The target is stage III sporulation protein AH from Syntrophaceticus schinkii.

Target sequence: MLKEIAGNPASSVETRDHAQQQLMKITERTAREVELEKLVVAQGFKDAVVLIQDQSATVIIQGTSLSGSEAEKIKDVVGRVALLEPGSIYVIPKP

Starting minibinder sequence: SLEEELAEAKERLLELLEFDEESAKLILAAGNYRKVARMFEEMRGGSPERNAAIEETVERIEELEAEIAS

Predicted starting complex, target first:
Amino acid sequence: MLKEIAGNPASSVETRDHAQQQLMKITERTAREVELEKLVVAQGFKDAVVLIQDQSATVIIQGTSLSGSEAEKIKDVVGRVALLEPGSIYVIPKP
Amino acid sequence: SLEEELAEAKERLLELLEFDEESAKLILAAGNYRKVARMFEEMRGGSPERNAAIEETVERIEELEAEIAS
């Protein structure tokens, strides 16, 4: 019983595969955040930070306020690239 | 307790960054405090004292999270 828990080579292989999959997922998310930040800046914003979670995204934009059309442009770009619903995308203006 | 100290440090960080309550909830859920702090320093260019306080608070949060995880 203890031997099965401590010395299971299949568990070690699955643990390594899981860690590699998590690293790949984190790497893909980080690359997507950078891509989205560049795309948002390309919309005419001075700077942006994109924070992607599993099913949502938070976008912090340099500025004191955003118009409704500006917020919608950001949500459209982020939603298309990150495959998220617009209701799961939150835009925060930060002066 | 460590958890109480962590909650206080997070609250202090969000006060230093001047997020409103709703934005603070979103930032806490996302969890990448160092990225947010760095952007704030680059975008806002606050005082040296405020920037130092932000950096100290991020370091404190990271220390507390590591202690809780150990």
């Amino acid at each position: 019983m203890l031997k099965e828990i401590a010395g299971n080579p299949a568990s070690s292989v699955e643990t390594r595969d899981h860690a590699q999959q998590q690293l790949m997922k984190i790497t893909e998310r980080t690359a997507r955040e950078v891509e989205l930040e560049k795309l948002v800046v390309a919309q005419g914003f001075k700077d942006a930070v994109v924070l992607i979670q599993d099913q949502s995204a938070t976008v912090i934009i340099q500025g004191t306020s955003l118009s409704g059309s500006e917020a919608e442009k950001i949500k459209d770009v982020v939603g298309r690239v990150a495959l998220l619903e617009p209701g799961s995308i939150y835009v925060i203006p930060k002066p | 307790s460590l958890e109480e100290e962590l909650a206080e440090a997070k609250e202090r960080l969000l006060e230093l960054l001047e997020f409103d309550e709703e934005s603070a909830k979103l930032i806490l859920a996302a969890g990448n405090y160092r990225k947010v702090a760095r952007m704030f320093e680059e975008m806002r260019g606050g005082s040296p004292e405020r920037n130092a306080a932000i950096e100290e608070t991020v370091e404190r949060i990271e220390e507390l999270e590591a202690e809780i995880a150990s």

Every structure and binding effect described here is computed rather than measured.

Is the binder with S23D, L26S, A29N and R44M better, worse or the same as the starting sequence, our first template?

Prediction: About the same. On binder helix 2, D23 keeps serine's contact with target I92, the smaller S26 trades target I92 for T58 while staying against Y90, and N29 hydrogen-bonds to target Q53, as the alanine backbone does. In a binder loop, M44 replaces a positive charge near target K94 with packing against K94 and P95. Any gains and losses may cancel, and the template stays.

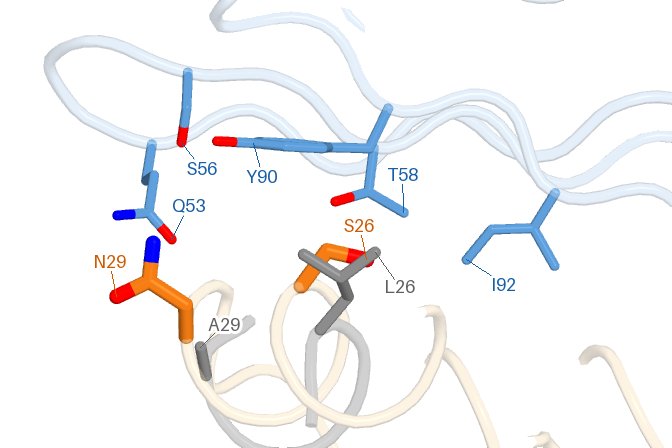
L26S and A29N near target Q53, T58, Y90 and I92, with old side chains gray, new ones orange and target residues blue. In every panel, a dashed line is a polar contact in that particular model; the text counts only contacts that most of the models share.

After A30L and M43Y, does the binder attach to the target better than before?

Prediction: No, it is expected to attach less well. In the template, A30 on helix 2 rests against target L51, and M43 on helix 3 meets target D47 and Q62. Larger side chains may crowd these sites, but this design has no reliable bound model, and neither substitution can be blamed alone. Both are dropped.

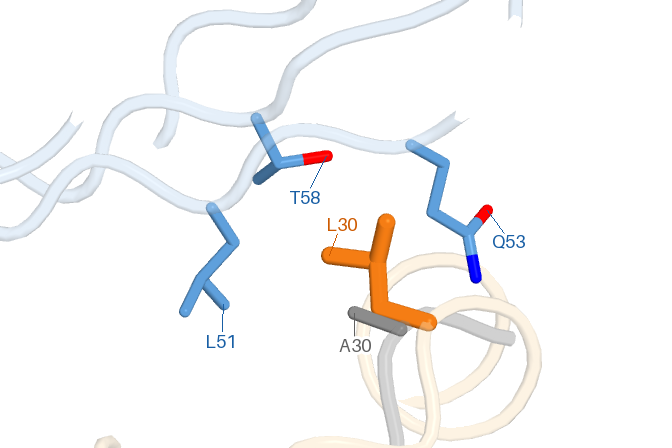
A30L with target L51, Q53 and T58.

Is F19L likely to make the binder stickier toward the target?

Prediction: No, it is predicted to be less sticky. Binder F19, in the loop after helix 1, lies against target K94. Leucine may cover the lysine's long hydrocarbon stem less well than a flat ring does, although its placement is uncertain. The template keeps F19.

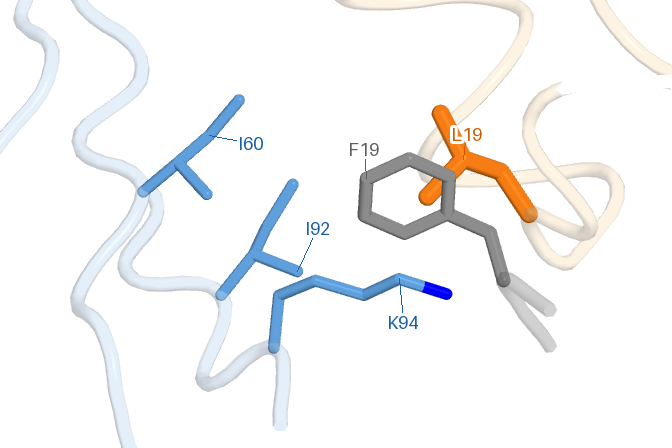
F19L with target I60, I92 and K94.

If we introduce L26I, should we expect the binder to improve?

Prediction: No, expect no meaningful change. On helix 2, leucine touches target Y90 and I92, whereas isoleucine touches T58 and Y90. Binder R44 also gains packing against target K94. One medium-sized hydrophobic side chain seems to serve as well as the other, and the template is unchanged.

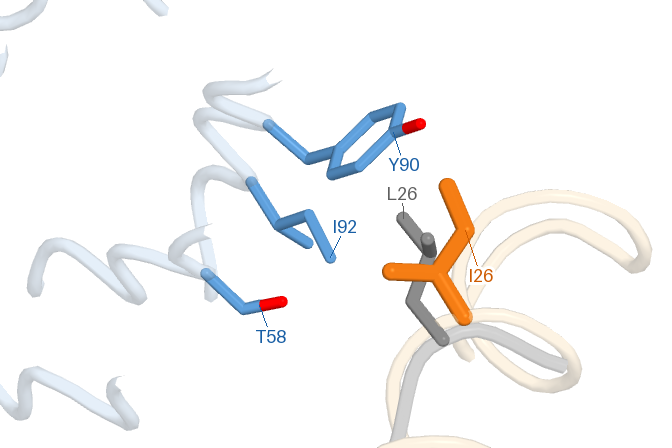
L26I beside target T58, Y90 and I92.

Is the design with D20P, A29P, Y33H and N51D better, worse or the same as the template?

Prediction: About the same, though how it sits on the target is unclear. In the template, loop residue D20, Y33 on helix 3 and N51 on helix 4 make no lasting target contact, while the A29 backbone hydrogen-bonds to target Q53. Proline restricts the backbone, but the contacts cannot show how it is accommodated. None of these substitutions is adopted here.

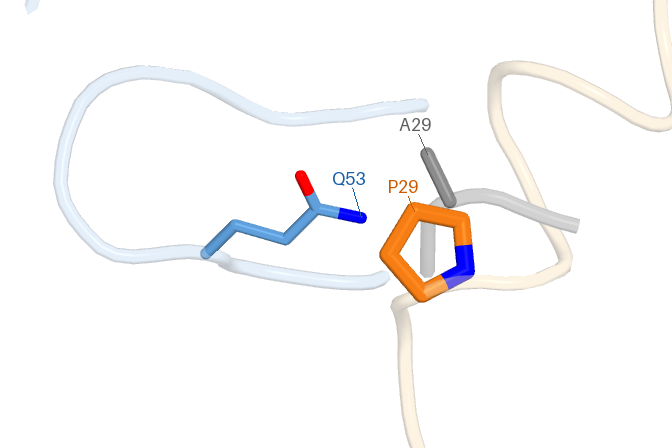
A29P beside target Q53.

With L26K and I27Q, does the binder attach better?

Prediction: No, its computed attachment is weaker. Binder L26 and I27 form a hydrophobic patch on helix 2, with L26 against target Y90 and I92, and I27 against target I60. Charged and polar replacements plausibly suit this greasy strand surface poorly, though no dependable pose confirms it. The template stands.

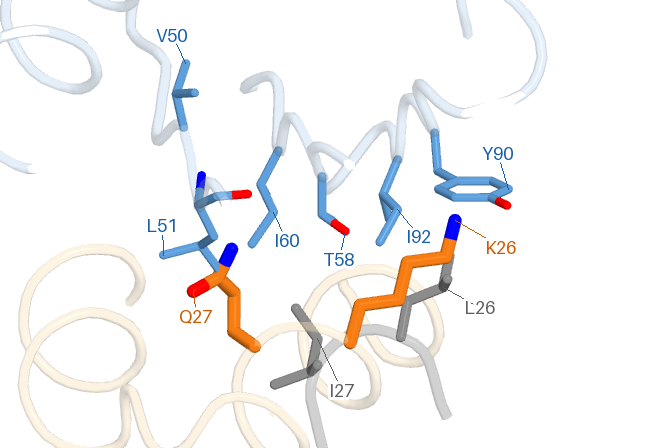
L26K and I27Q, laid onto the template's pose, with target L51, T58, I60, Y90 and I92.

Is N32Q likely to make the binder stickier?

Prediction: Yes, it is modelled as stickier. In the binder loop before helix 3, N32 only grazes target L51. Glutamine packs against target R29 and L51 and hydrogen-bonds to target E33. It carries the same amide on a chain one carbon longer, so the gain probably comes from reaching the target's helix. This design becomes the template.

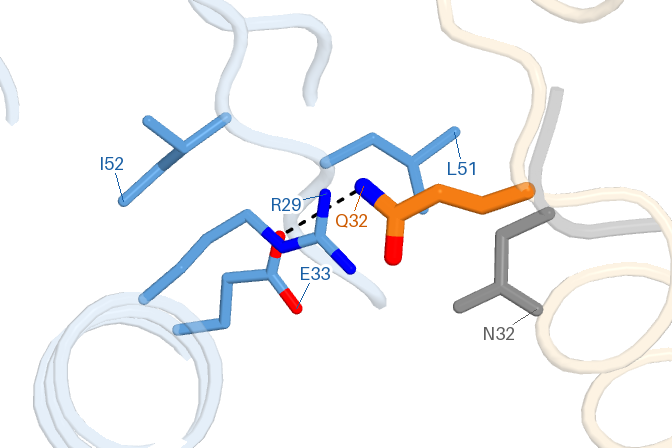
N32Q with target R29, E33, L51 and I52.

Should we expect an improvement from E18N and Q32A?

Prediction: No, expect a decline. Binder loop residue E18 hydrogen-bonds to target K94 through its backbone, while binder Q32 engages target R29, E33 and L51. Alanine has neither glutamine's reach nor its amide, which may explain the loss. However, E18N also removes a negative charge near a lysine, and the new contacts are uncertain. Neither substitution is kept.

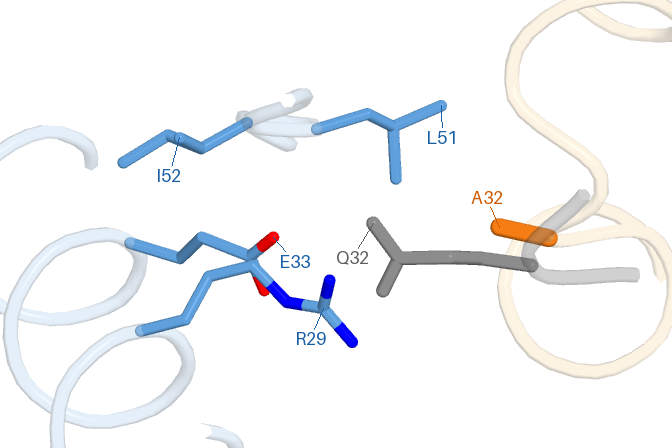
Q32A with target R29, E33, L51 and I52.

Is the L26A design better, worse or the same as the template?

Prediction: Worse. Binder L26 lies against target Y90 and I92, and the alanine design cannot be placed with confidence. Lost hydrophobic contact is a possible cause. Size is unlikely to be the whole story, since the earlier design containing L26S holds level alongside its other substitutions. L26 stays.

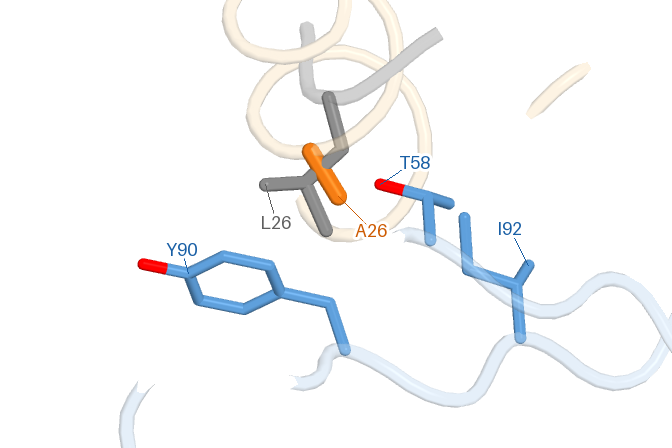
L26A near target T58, Y90 and I92.

After M39F and F40V, does the binder attach better than before?

Prediction: Yes, it is predicted to attach far better. On helix 3, the template's M39 touches target V49, whereas F39 spreads across target D47, A48, V49, I60 and Q62. V40 retains the contact that F40 makes with target K94, and binder M43 shifts from target D47 to K94. The broad ring at 39 appears to fit the strand surface well, perhaps helped by a smaller neighbor, but the credit belongs to the pair. Both enter the template.

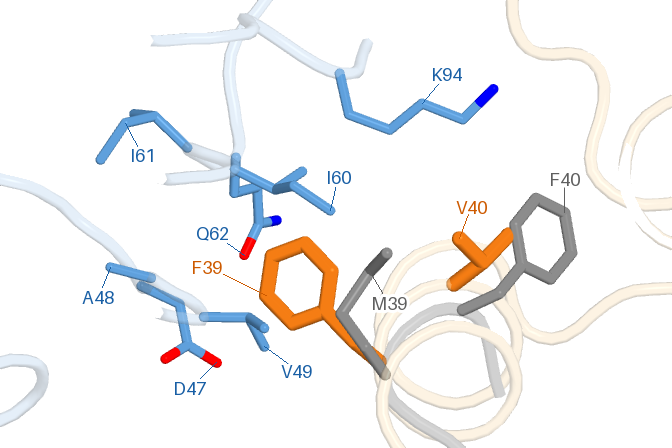
M39F and F40V with target D47, A48, V49, I60, Q62 and K94.

Is L14Q likely to give a stickier binder?

Prediction: Yes, it is expected to be stickier. Neither leucine nor glutamine at this helix 1 position touches the target consistently. Elsewhere, binder F39 gains contact with target K94, binder V40 and R44 no longer sit close to that lysine, and binder L26 loses target I92. These shifts do not clearly explain the gain, which may be indirect. Q14 is carried forward.

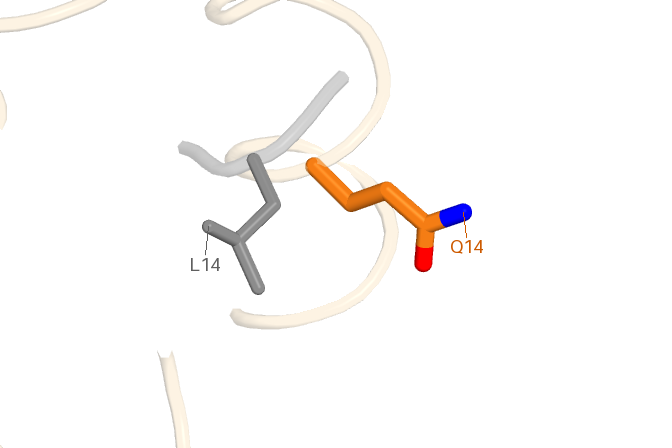
L14Q, with no target residue near enough to draw.

If we introduce L28I, Y33H, E41M and R44G, should the binder improve?

Prediction: Yes, improvement is expected. Position 28 is on binder helix 2, positions 33 and 41 are on helix 3, and 44 is in the following loop. None holds a steady target contact before or after. Binder V40 regains target K94 as F39 releases it. An effect on the binder's own shape is possible, but the contacts leave the cause open. All four join the template.

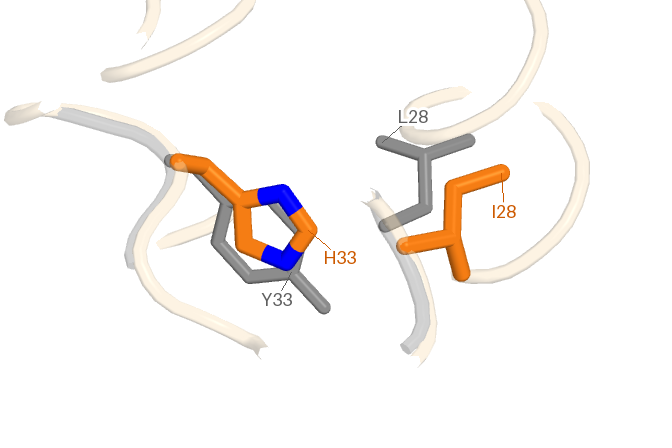
L28I and Y33H, with no target residue within drawing range.

On this updated template, is F19L better, worse or the same?

Prediction: Far worse. Binder F19 now lies against target I60, I92 and K94, while leucine reaches only K94. The backbone hydrogen bond from binder E18 to target K94 also disappears, although binder L26 recovers target I92. The ring seems both to cover hydrophobic surface and to position its loop, consistent with the earlier decline for F19L. The template keeps phenylalanine.

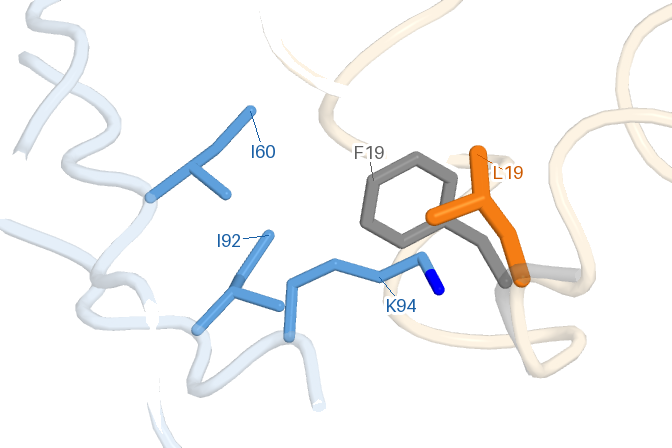
F19L beside target I60, I92 and K94.

Does the binder attach better after L17K, F19A, L26F and V40T?

Prediction: No, it is modelled as attaching far less well. In the template, the backbone of L17 on helix 1 hydrogen-bonds to target K94, which V40 also touches. Binder L26 meets target Y90, and binder F19 covers target I60, I92 and K94. Given the F19L results, losing that ring is a likely contributor, but no trustworthy pose emerges and the other substitutions may matter too. All are discarded.

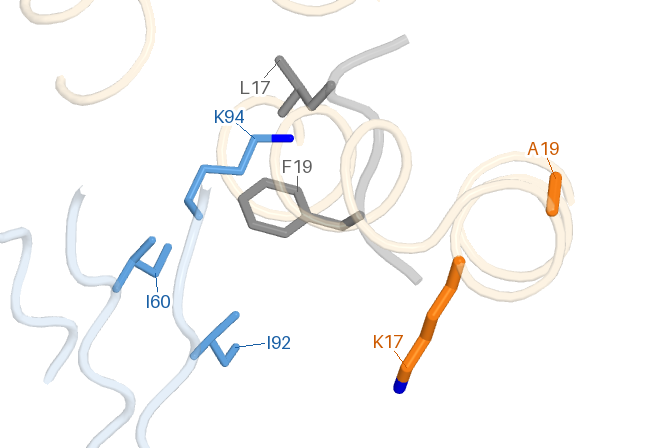
F19A and L17K, laid onto the template's pose, with target I60, I92 and K94.

Are A30P, Q32N, V40F and G44R likely to make the binder stickier?

Prediction: No, it is predicted to be far less sticky. Binder P30 loses alanine's contacts with target L51 and Q53, and proline may distort helix 2. The shorter N32 keeps target L51 but gives up R29 and the hydrogen bond to E33. Binder F40 touches target K94 as valine does, while R44 puts a positive charge beside that lysine. Binder F19 also loses target I92. Several of these effects may add up, and the template is retained.

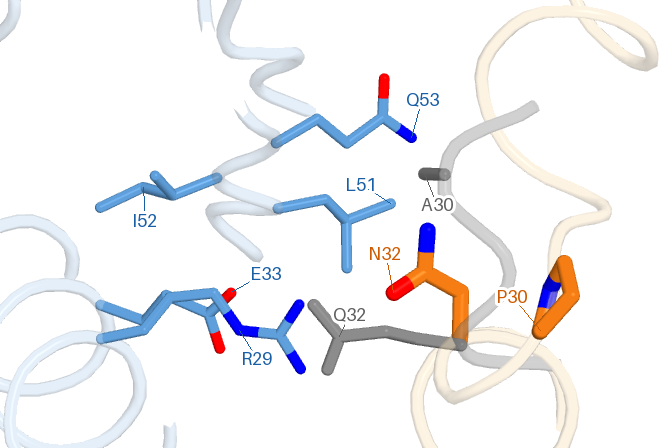
Q32N and A30P with target R29, E33, L51 and Q53.

If we introduce V36I and F39N, should we expect improvement?

Prediction: No, expect a large decline. On helix 3, binder V36 sits against target L51 and I60, and F39 spans target D47, A48, V49, I60 and Q62. A small polar asparagine probably cannot replace that ring, and isoleucine may crowd position 36. The bound arrangement is unresolved, and the two effects cannot be separated. Neither substitution is kept.

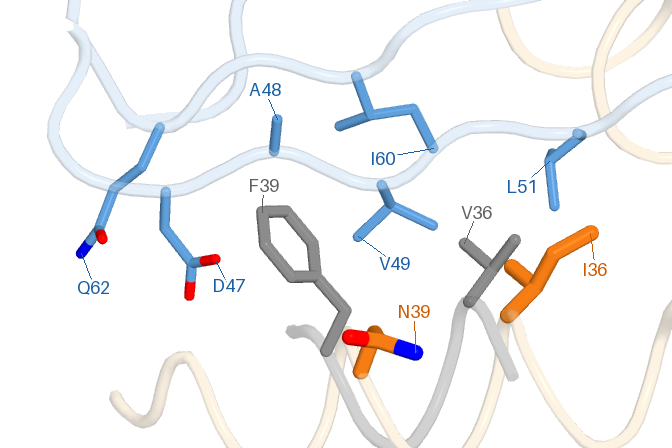
F39N and V36I with target D47, A48, V49, L51, I60 and Q62.

The best design overall carries L14Q, L28I, N32Q, Y33H, M39F, F40V, E41M and R44G. It is predicted to bind far better than the starting binder, and its interface is modelled with confidence.

Final sequence: SLEEELAEAKERLQELLEFDEESAKLIIAAGQHRKVARFVMEMGGGSPERNAAIEETVERIEELEAEIAS

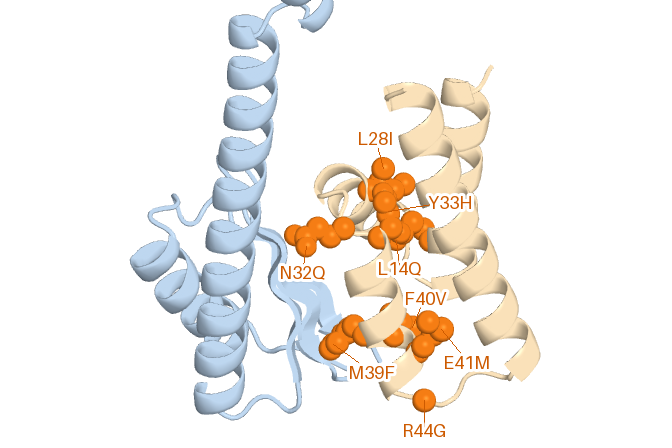
The whole final complex, with the target pale blue, the binder pale orange and side chains that differ from the start as orange spheres.

For this target, the predictions favor hydrophobic cover over the strand residues V49, L51, I60, Y90 and I92. Phenylalanines at binder positions 19 and 39 supply much of it, the latter paired with valine at 40. Binder I27, V36 and a small A30 fill in around them, and leucine or isoleucine serves at 26.

Around that patch, they favor polar groups with enough reach. Binder Q32 hydrogen-bonds to target E33. Binder K35, which is never varied, forms salt bridges with target E33 and E37 and a hydrogen bond to the backbone of target V50. Target K94 is held by the backbones of binder L17 and E18 and flanked by binder F19, V40 and M43.

The predictions argue most directly against leucine at binder position 19, alanine at 26 and the shorter asparagine at 32. Combined substitutions also suggest avoiding polar residues at 27 and 39, bulk or proline at 30, and a positive charge at 44 beside target K94.